# Mutational analysis of a minibinder against a carrier domain-containing protein

A methionine in a helical stretch of the target, a carrier domain-containing protein, is the most distinctive residue of this site: helices 1 and 3 of a 67-residue minibinder both close around it. Every structure and binding outcome described here is predicted by computation, and none is measured.

Target sequence: MAVIDFARTSFPDDAAWHLQISGGLDSATMGSLLLLVNERNSATAGAFQKASKPGPVDRIVLSAVYADAARIMVEHALNQDDFTEDTDFPEGSLGATLLNLVEQLFPGQSITDIRLRRQQSPALFASDLQAAVKIFKV

Starting binder sequence: MKLTEKEQLELANAFVIEIQRAKKSGKVDKKKIGKFLEFAIKVLKENGNDQLAINSRLMWEIPVAPQ

Modelled complex:
């Protein structure tokens, strides 16, 4: 189930969503992602219920969720030793999806350079990512 | 349309593959991909797979897919 009561899980009761990424970079993308929404967070649960025709508030909430999801995916990719632009990932794999995301968010930048920027200036990297996802530009 | 759990996963991942192929070709037909998204979401929800429906929308709405 995608919308659940976090009080019945091991997640913090007051977290609004949780994105878990599992499996290796060669695994199918859709089998590797688990986005859970806390039903007790009415703003988030309501926004996902109306995702095909969102109101203005729903769009803001969804923008925050998608920006955080993109951040979690980028962080996951950069933490994988076998994530490089030279790896030939299978079509439809998590690795191919993550590489495509990173290339779209940081066009023309090597994975090595992105990792260095993240290590050297974590706060600036967070702002760079926020700008790249165009948070709240709905 | 009734699908097995394996077929539901294959449908959702076919959408990911379509996005990846469109990006690689440089020719992204947003209307065609958007229609595929809505079809995939409808079928996945009819089969009770809200998780794959959410994941499919996530892949379209994150900057991985052209808007």
């Amino acid at each position: 189930m995608a919308v659940i009561d976090f009080a019945r899980t091991s997640f913090p009761d007051d977290a609004a969503w949780h994105l878990q990424i599992s499996g290796g970079l060669d695994s199918a993308t859709m089998g590797s992602l688990l986005l859970l929404v806390n039903e007790r967070n009415s703003a988030t649960a309501g926004a996902f219920q109306k995702a095909s025709k969102p109101g203005p508030v729903d769009r803001i909430v969804l923008s925050a969720v998608y920006a955080d999801a993109a951040r979690i995916m980028v962080e996951h990719a950069l933490n994988q030793d076998d994530f490089t632009e030279d790896t030939d990932f299978p079509e439809g794999s998590l690795g191919a999806t993550l590489l495509n995301l990173v290339e779209q968010l940081f066009p023309g930048q090597s994975i090595t350079d992105i990792r260095l920027r993240r290590q050297q200036s974590p706060a600036l990297f967070a702002s760079d990512l926020q700008a790249a996802v165009k948070i709240f530009k709905v | 349309m009734k699908l097995t759990e394996k077929e539901q996963l294959e449908l959702a991942n076919a959408f990911v593959i379509e996005i990846q192929r469109a990006k690689k070709s440089g020719k992204v037909d947003k209307k065609k991909i958007g229609k595929f998204l809505e079809f995939a979401i409808k079928v996945l929800k009819e089969n009770g797979n809200d998780q794959l429906a959410i994941n499919s929308r996530l892949m379209w709405e994150i900057p991985v897919a052209p808007q």

In the starting model, this methionine, M30, is surrounded by binder residues L9, A12, N13 and V16 from helix 1 and L52, N55 and M59 from helix 3. Helix 1 continues past target E91, G92, T97 and N100, while helix 3 lies along the target strand L33–L35 and reaches Y66, A69, A70 and M73. Each candidate is made from, and compared with, the best design so far, called the parent.

(1) R21→P replaces a helix 1 arginine that rests against target E91 and forms a salt bridge with it. Predicted binding is reduced, and the starting design remains the parent. P21 has no stable contact with the target, and the hydrogen bonds from binder Q20 to target G92 and from binder K23 to target Q104 also disappear. The likely cost is the lost charge pair together with a disturbed helix, since proline cannot donate a backbone hydrogen bond.

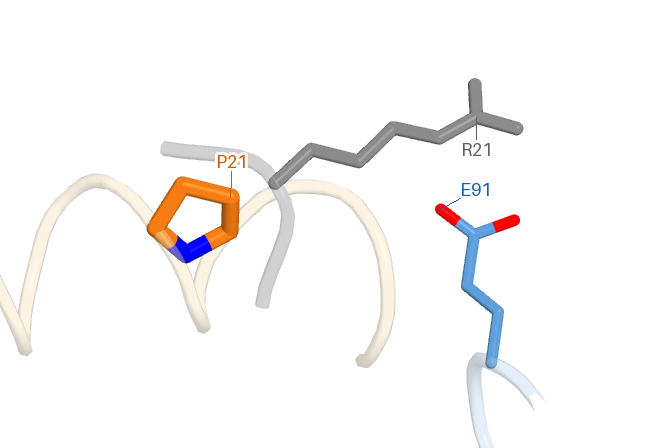
R21→P beside target E91, with the old side chain in gray, the new one in orange and the target in blue. Each close-up shows one of several predicted models, with close polar atoms joined by dashes; the text goes by what most predictions agree on, which may be fewer bonds.

(2) In helix 3, R57→D reverses the charge of a residue that lies against target A51. The mutation is predicted to diminish binding and is dropped. D57 only grazes target Y66, and binder Q51 loses its contact with target A2 and its hydrogen bond to the L35 backbone. A short, negatively charged side chain may suit this surface poorly, and aspartate's low helix propensity could also unsettle helix 3.

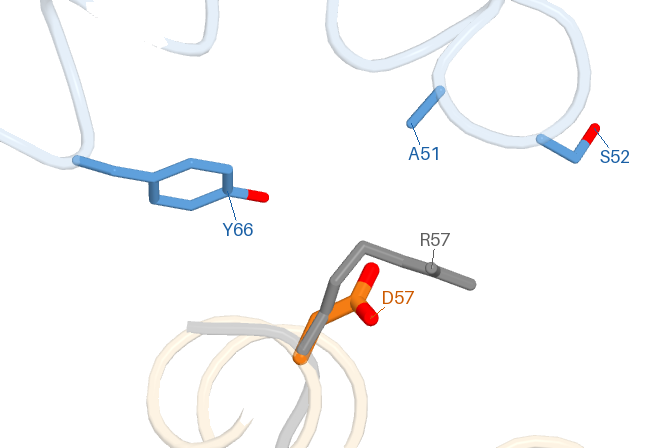
R57→D with target A51, S52 and Y66.

(3) V16→H alters a helix 1 valine in contact with target T29 and M30. Predicted binding is improved, and this candidate becomes the parent. H16 keeps those contacts and also reaches target T97, to which it forms a hydrogen bond. Nearby, binder Q20 trades its hydrogen bonds with target G92 and T97 for one with N100, and the M30 backbone bonds to binder N55 instead of N13. Histidine probably helps because its ring covers the surface valine did while extending a polar nitrogen to the threonine.

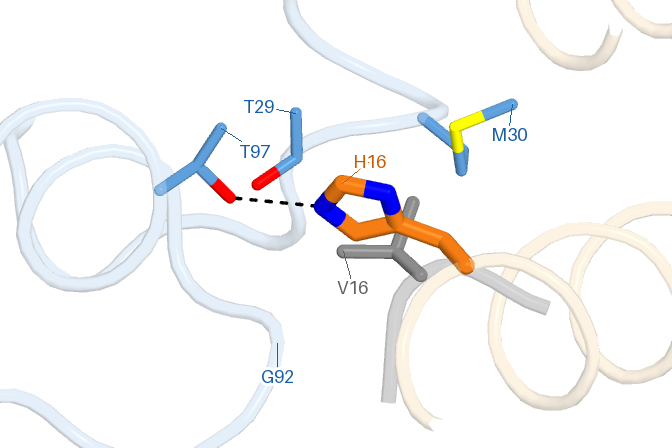
V16→H among target T29, M30, G92 and T97.

(4) A12→G removes the methyl group by which this helix 1 position touches target M30. Predicted binding is reduced, so alanine stays. G12 makes only marginal contact with the methionine, and new hydrogen bonds from binder E38 and R57 to target S52 do not make up the difference. Glycine probably loosens the enclosure of M30 and makes the helix more flexible.

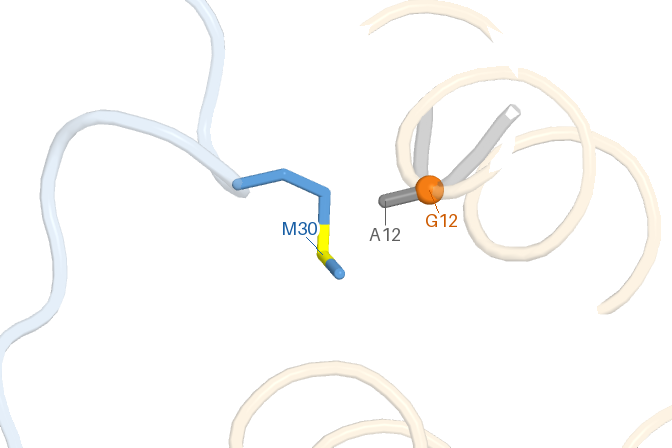
A12→G next to target M30.

(5) I54→R puts a charged residue in place of a helix 3 isoleucine that sits against target A2, L35 and F48. This candidate shows reduced predicted binding and is set aside. R54 still meets L35 and F48 and adds a hydrogen bond to the L35 backbone, but it no longer touches A2. The penalty for holding a charge against this nonpolar patch plausibly outweighs the added bond.

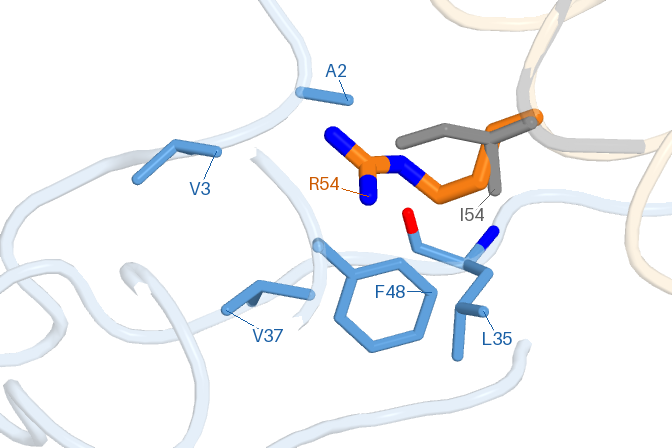
I54→R with target A2, V3, L35, V37 and F48.

(6) F15→L and K23→L are made together in helix 1. In the parent, F15 has no persistent target contact and K23 only brushes target Q104. The pair is predicted to boost binding, and both mutations are carried forward. L15 also lacks a stable contact, whereas L23 lies against Q104 and hydrogen-bonds to it through its own backbone. Binder Q20 gains contact with target T97 and a backbone hydrogen bond to N100, and binder E38 bonds to target S52. Leucine may fit better beside Q104, or L15 may alter the binder's internal packing, but their contributions cannot be separated.

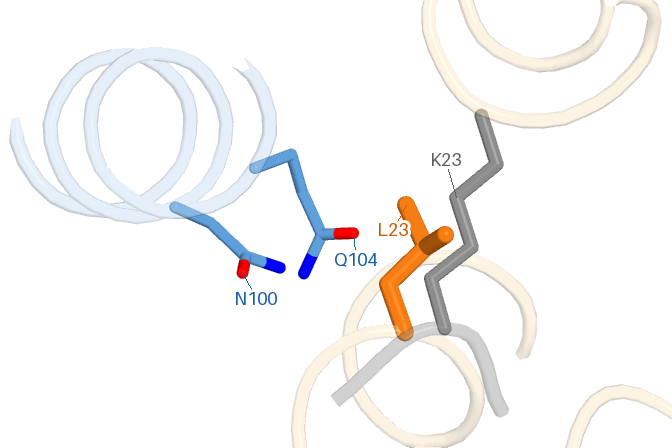
K23→L near target N100 and Q104.

(7) P63→F changes a proline at the end of helix 3, which touches target Q104 and L105 in the starting model but has no stable contact in the parent. Predicted binding is improved, making this candidate the new parent. F63 settles against target T97, N100 and L101. Binder L58 now reaches target A69 and the binder I62 backbone bonds to Q104, although binder N13 and Q20 give up some contacts. The aromatic ring appears to cover a stretch of target helix that proline cannot reach, and removing proline may also relax the local backbone.

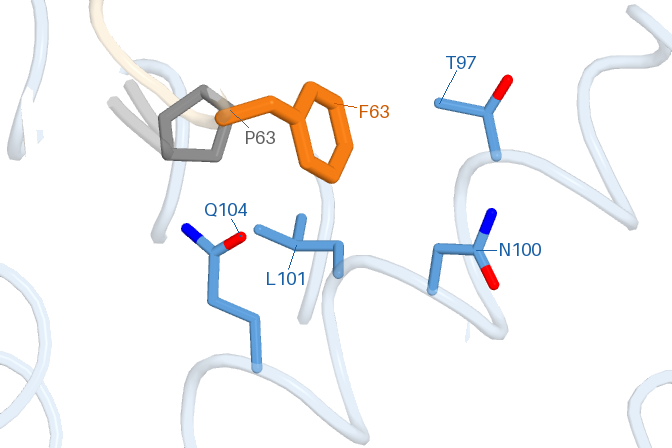
P63→F with target T97, N100, L101 and Q104.

(8) E61→Q neutralizes a helix 3 glutamate that leans on target Y66. Predicted binding is essentially unchanged, and the parent is retained. Q61 meets the same tyrosine, which suggests that the contact depends on the shape the side chains share more than on charge.

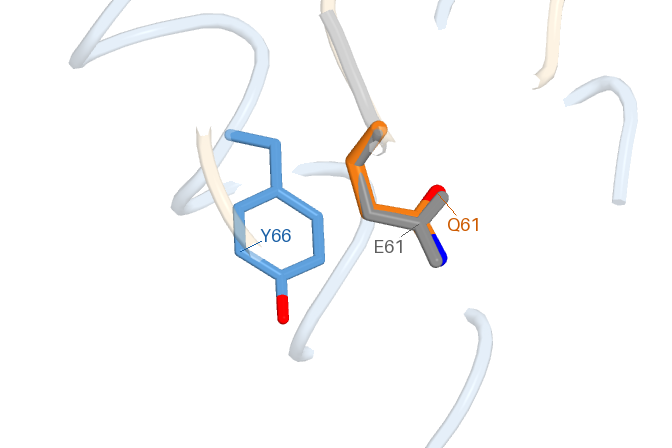
E61→Q beside target Y66.

(9) L58→H and I62→V alter adjacent turns of helix 3. L58 contacts target Y66 and A69, while I62 touches target A70 and hydrogen-bonds through its backbone to Q104. Predicted binding is sharply reduced, and neither mutation is kept. H58 retains the leucine's neighbors, and V62 keeps the backbone bond but loses A70. Binder I17 also parts from target G92. A polar ring in a largely nonpolar patch, a gap left by the shorter valine, or both could be responsible.

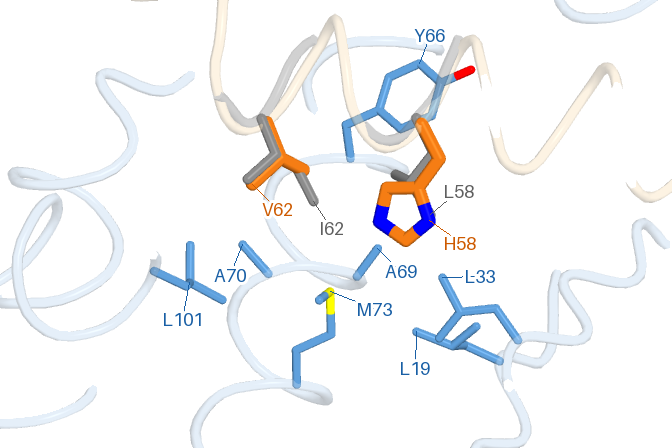
L58→H and I62→V with surrounding target residues, including Y66, A69, A70 and M73.

(10) S56→Y enlarges a helix 3 serine that lies just within reach of target M30. The mutation is predicted to diminish binding greatly, so the parent stands. Y56 makes fuller contact with M30 and binder I62 gains target A69, but binder H16 no longer rests against target T97. The ring may crowd the residues already around the methionine, although the contact changes alone do not explain so large a loss.

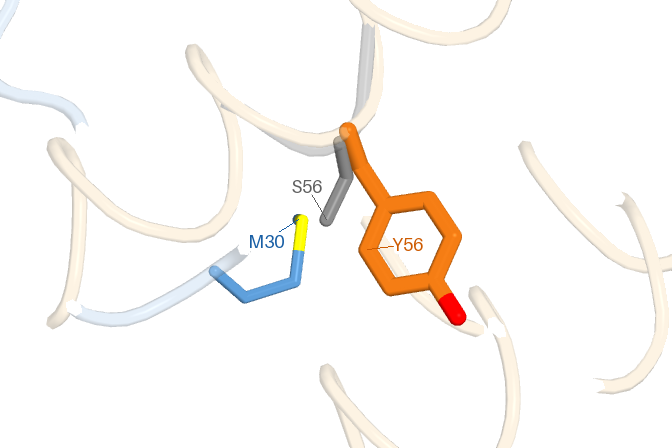
S56→Y next to target M30.

(11) P66→R falls in the binder's C-terminal loop, where proline makes glancing contact with target Q104 and K134. Predicted binding is about the same, and proline is kept. R66 lies along K134 and hydrogen-bonds to the backbone of target K137. These peripheral gains may be offset by the cost of ordering a flexible side chain near like charges.

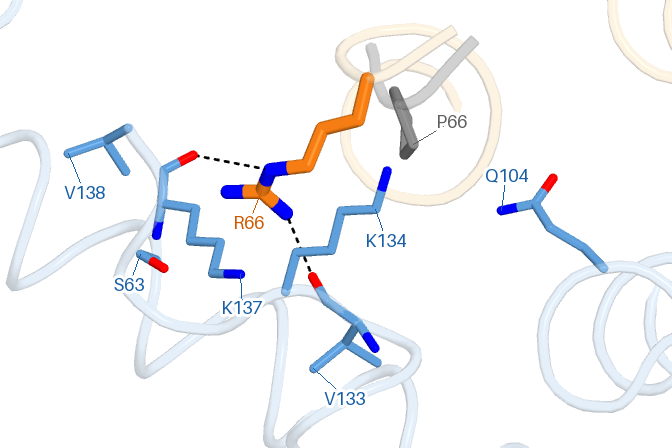
P66→R with nearby target residues, including Q104, K134 and K137.

(12) R57→Q replaces the helix 3 arginine, which in this parent touches target A51 and hydrogen-bonds to S52. The mutation leaves predicted binding effectively unchanged and is not adopted. Q57 gives up both interactions and only skims target Y66. The arginine's contacts thus seem dispensable, and the earlier loss with aspartate more likely reflects its negative charge or poor fit in a helix, though the parents differ.

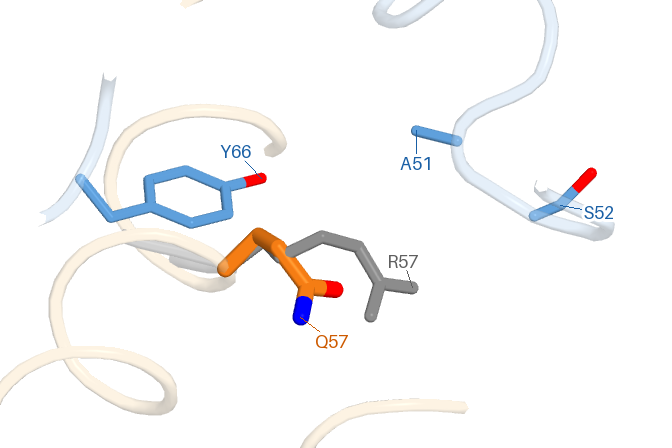
R57→Q with target A51, S52 and Y66.

(13) L58→M exchanges the helix 3 leucine against target Y66 and A69 for a more flexible nonpolar residue. No appreciable change in binding is predicted, and leucine stays. M58 keeps Y66 and reaches target L33 in place of A69. The patch seems to accept another hydrophobic side chain of similar size, which is consistent with, but does not prove, a penalty for histidine in candidate 9.

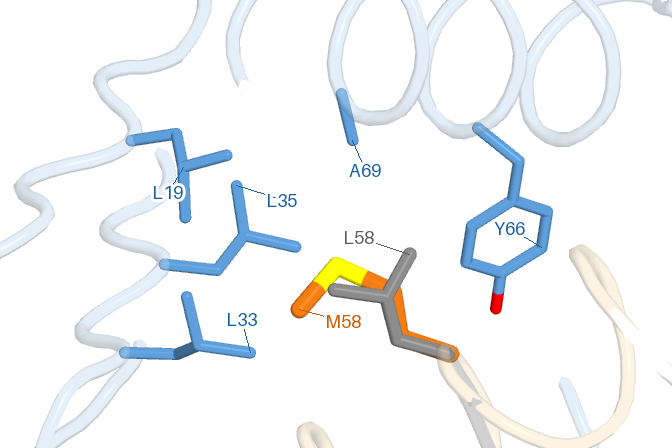
L58→M among target L19, L33, L35, Y66 and A69.

(14) L23→F introduces an aromatic ring in helix 1, where the parent's leucine now only lightly touches target Q104. Predicted binding is about level with that of the parent, which is retained. F23 covers target N100 and Q104, and binder Q20 regains target T97. However, binder I17 loses target G92, and binder M59 loses target M30 and L33, so the local gains may be cancelled elsewhere.

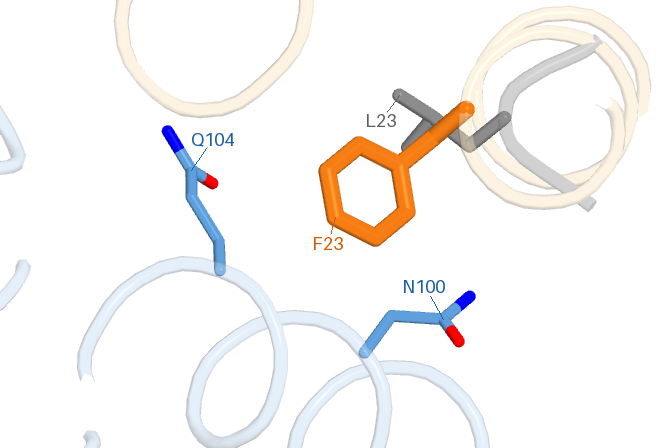
L23→F near target N100 and Q104.

(15) I62→L shifts the branch point of the helix 3 residue that contacts target A70 and bonds through its backbone to Q104. Predicted binding is practically unchanged, and isoleucine remains. L62 preserves both interactions and adds target M73, while binder M59 loses M73 and L33. The hydrophobic contact appears to be redistributed with little net gain.

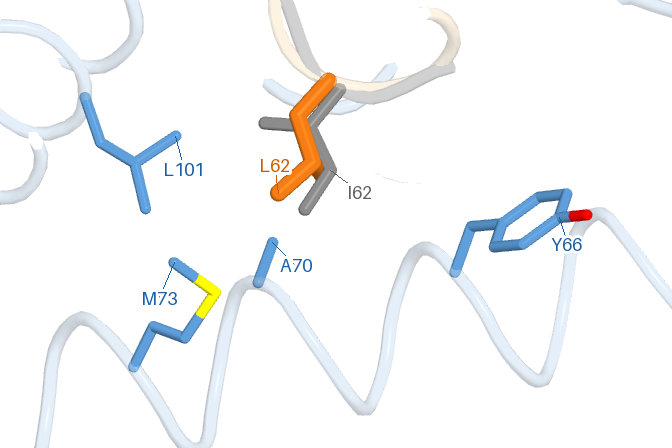
I62→L with target Y66, A70, M73 and L101.

(16) N13→V in helix 1 is combined with R57→Y in helix 3. In the parent, N13 has faint contact with target A28 and M30, and R57 touches target A51 and bonds to S52. Together they are predicted to diminish binding, and both are discarded. V13 rests on M30, while Y57 keeps A51 and bonds to the S52 backbone. Binder Q20 switches its hydrogen bonding from target N100 back to G92 and T97, binder H16 replaces I17 against G92, and binder M59 loses target L33. These shifts suggest a less favorable seating of helix 1, but the loss cannot be assigned to either mutation.

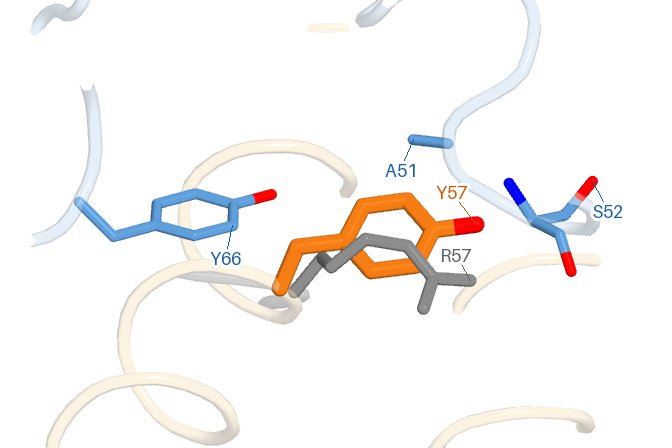
R57→Y with target A51, S52 and Y66.

The best design overall is candidate 7, which carries F15→L, V16→H, K23→L and P63→F. Its predicted binding is greatly improved over the starting design, and its interface is modelled with confidence.

Final binder sequence: MKLTEKEQLELANALHIEIQRALKSGKVDKKKIGKFLEFAIKVLKENGNDQLAINSRLMWEIFVAPQ

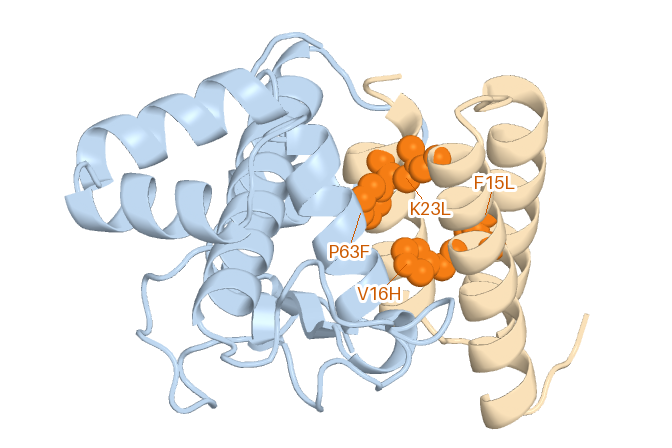
The final complex, with the target in pale blue, the binder in pale orange and the side chains that differ from the start as orange spheres.

The predictions favor a binder that encloses target M30 with L9, A12, H16, L52, N55 and M59, with N55 also bonding to the target backbone. They reward reaching the target helix that carries T97, N100 and L101, through a hydrogen-bonding ring at binder position 16 and a nonpolar aromatic ring at 63. Medium-sized hydrophobic side chains suit binder position 54, against target L35 and F48, and positions 58 and 62, against Y66, A69 and A70. Leucine or methionine serves at 58, and isoleucine or leucine at 62. Binder R21 pairs with target E91, and leucines at 15 and 23 are favored as a pair. There is room for phenylalanine at 23, glutamine at 57 or 61, and arginine at 66.

The predictions disfavor glycine at binder position 12, proline at 21, arginine at 54, aspartate at 57, and valine at 13 combined with tyrosine at 57. They weigh most heavily against a bulky tyrosine at 56, beside the target methionine, and against histidine at 58 combined with valine at 62.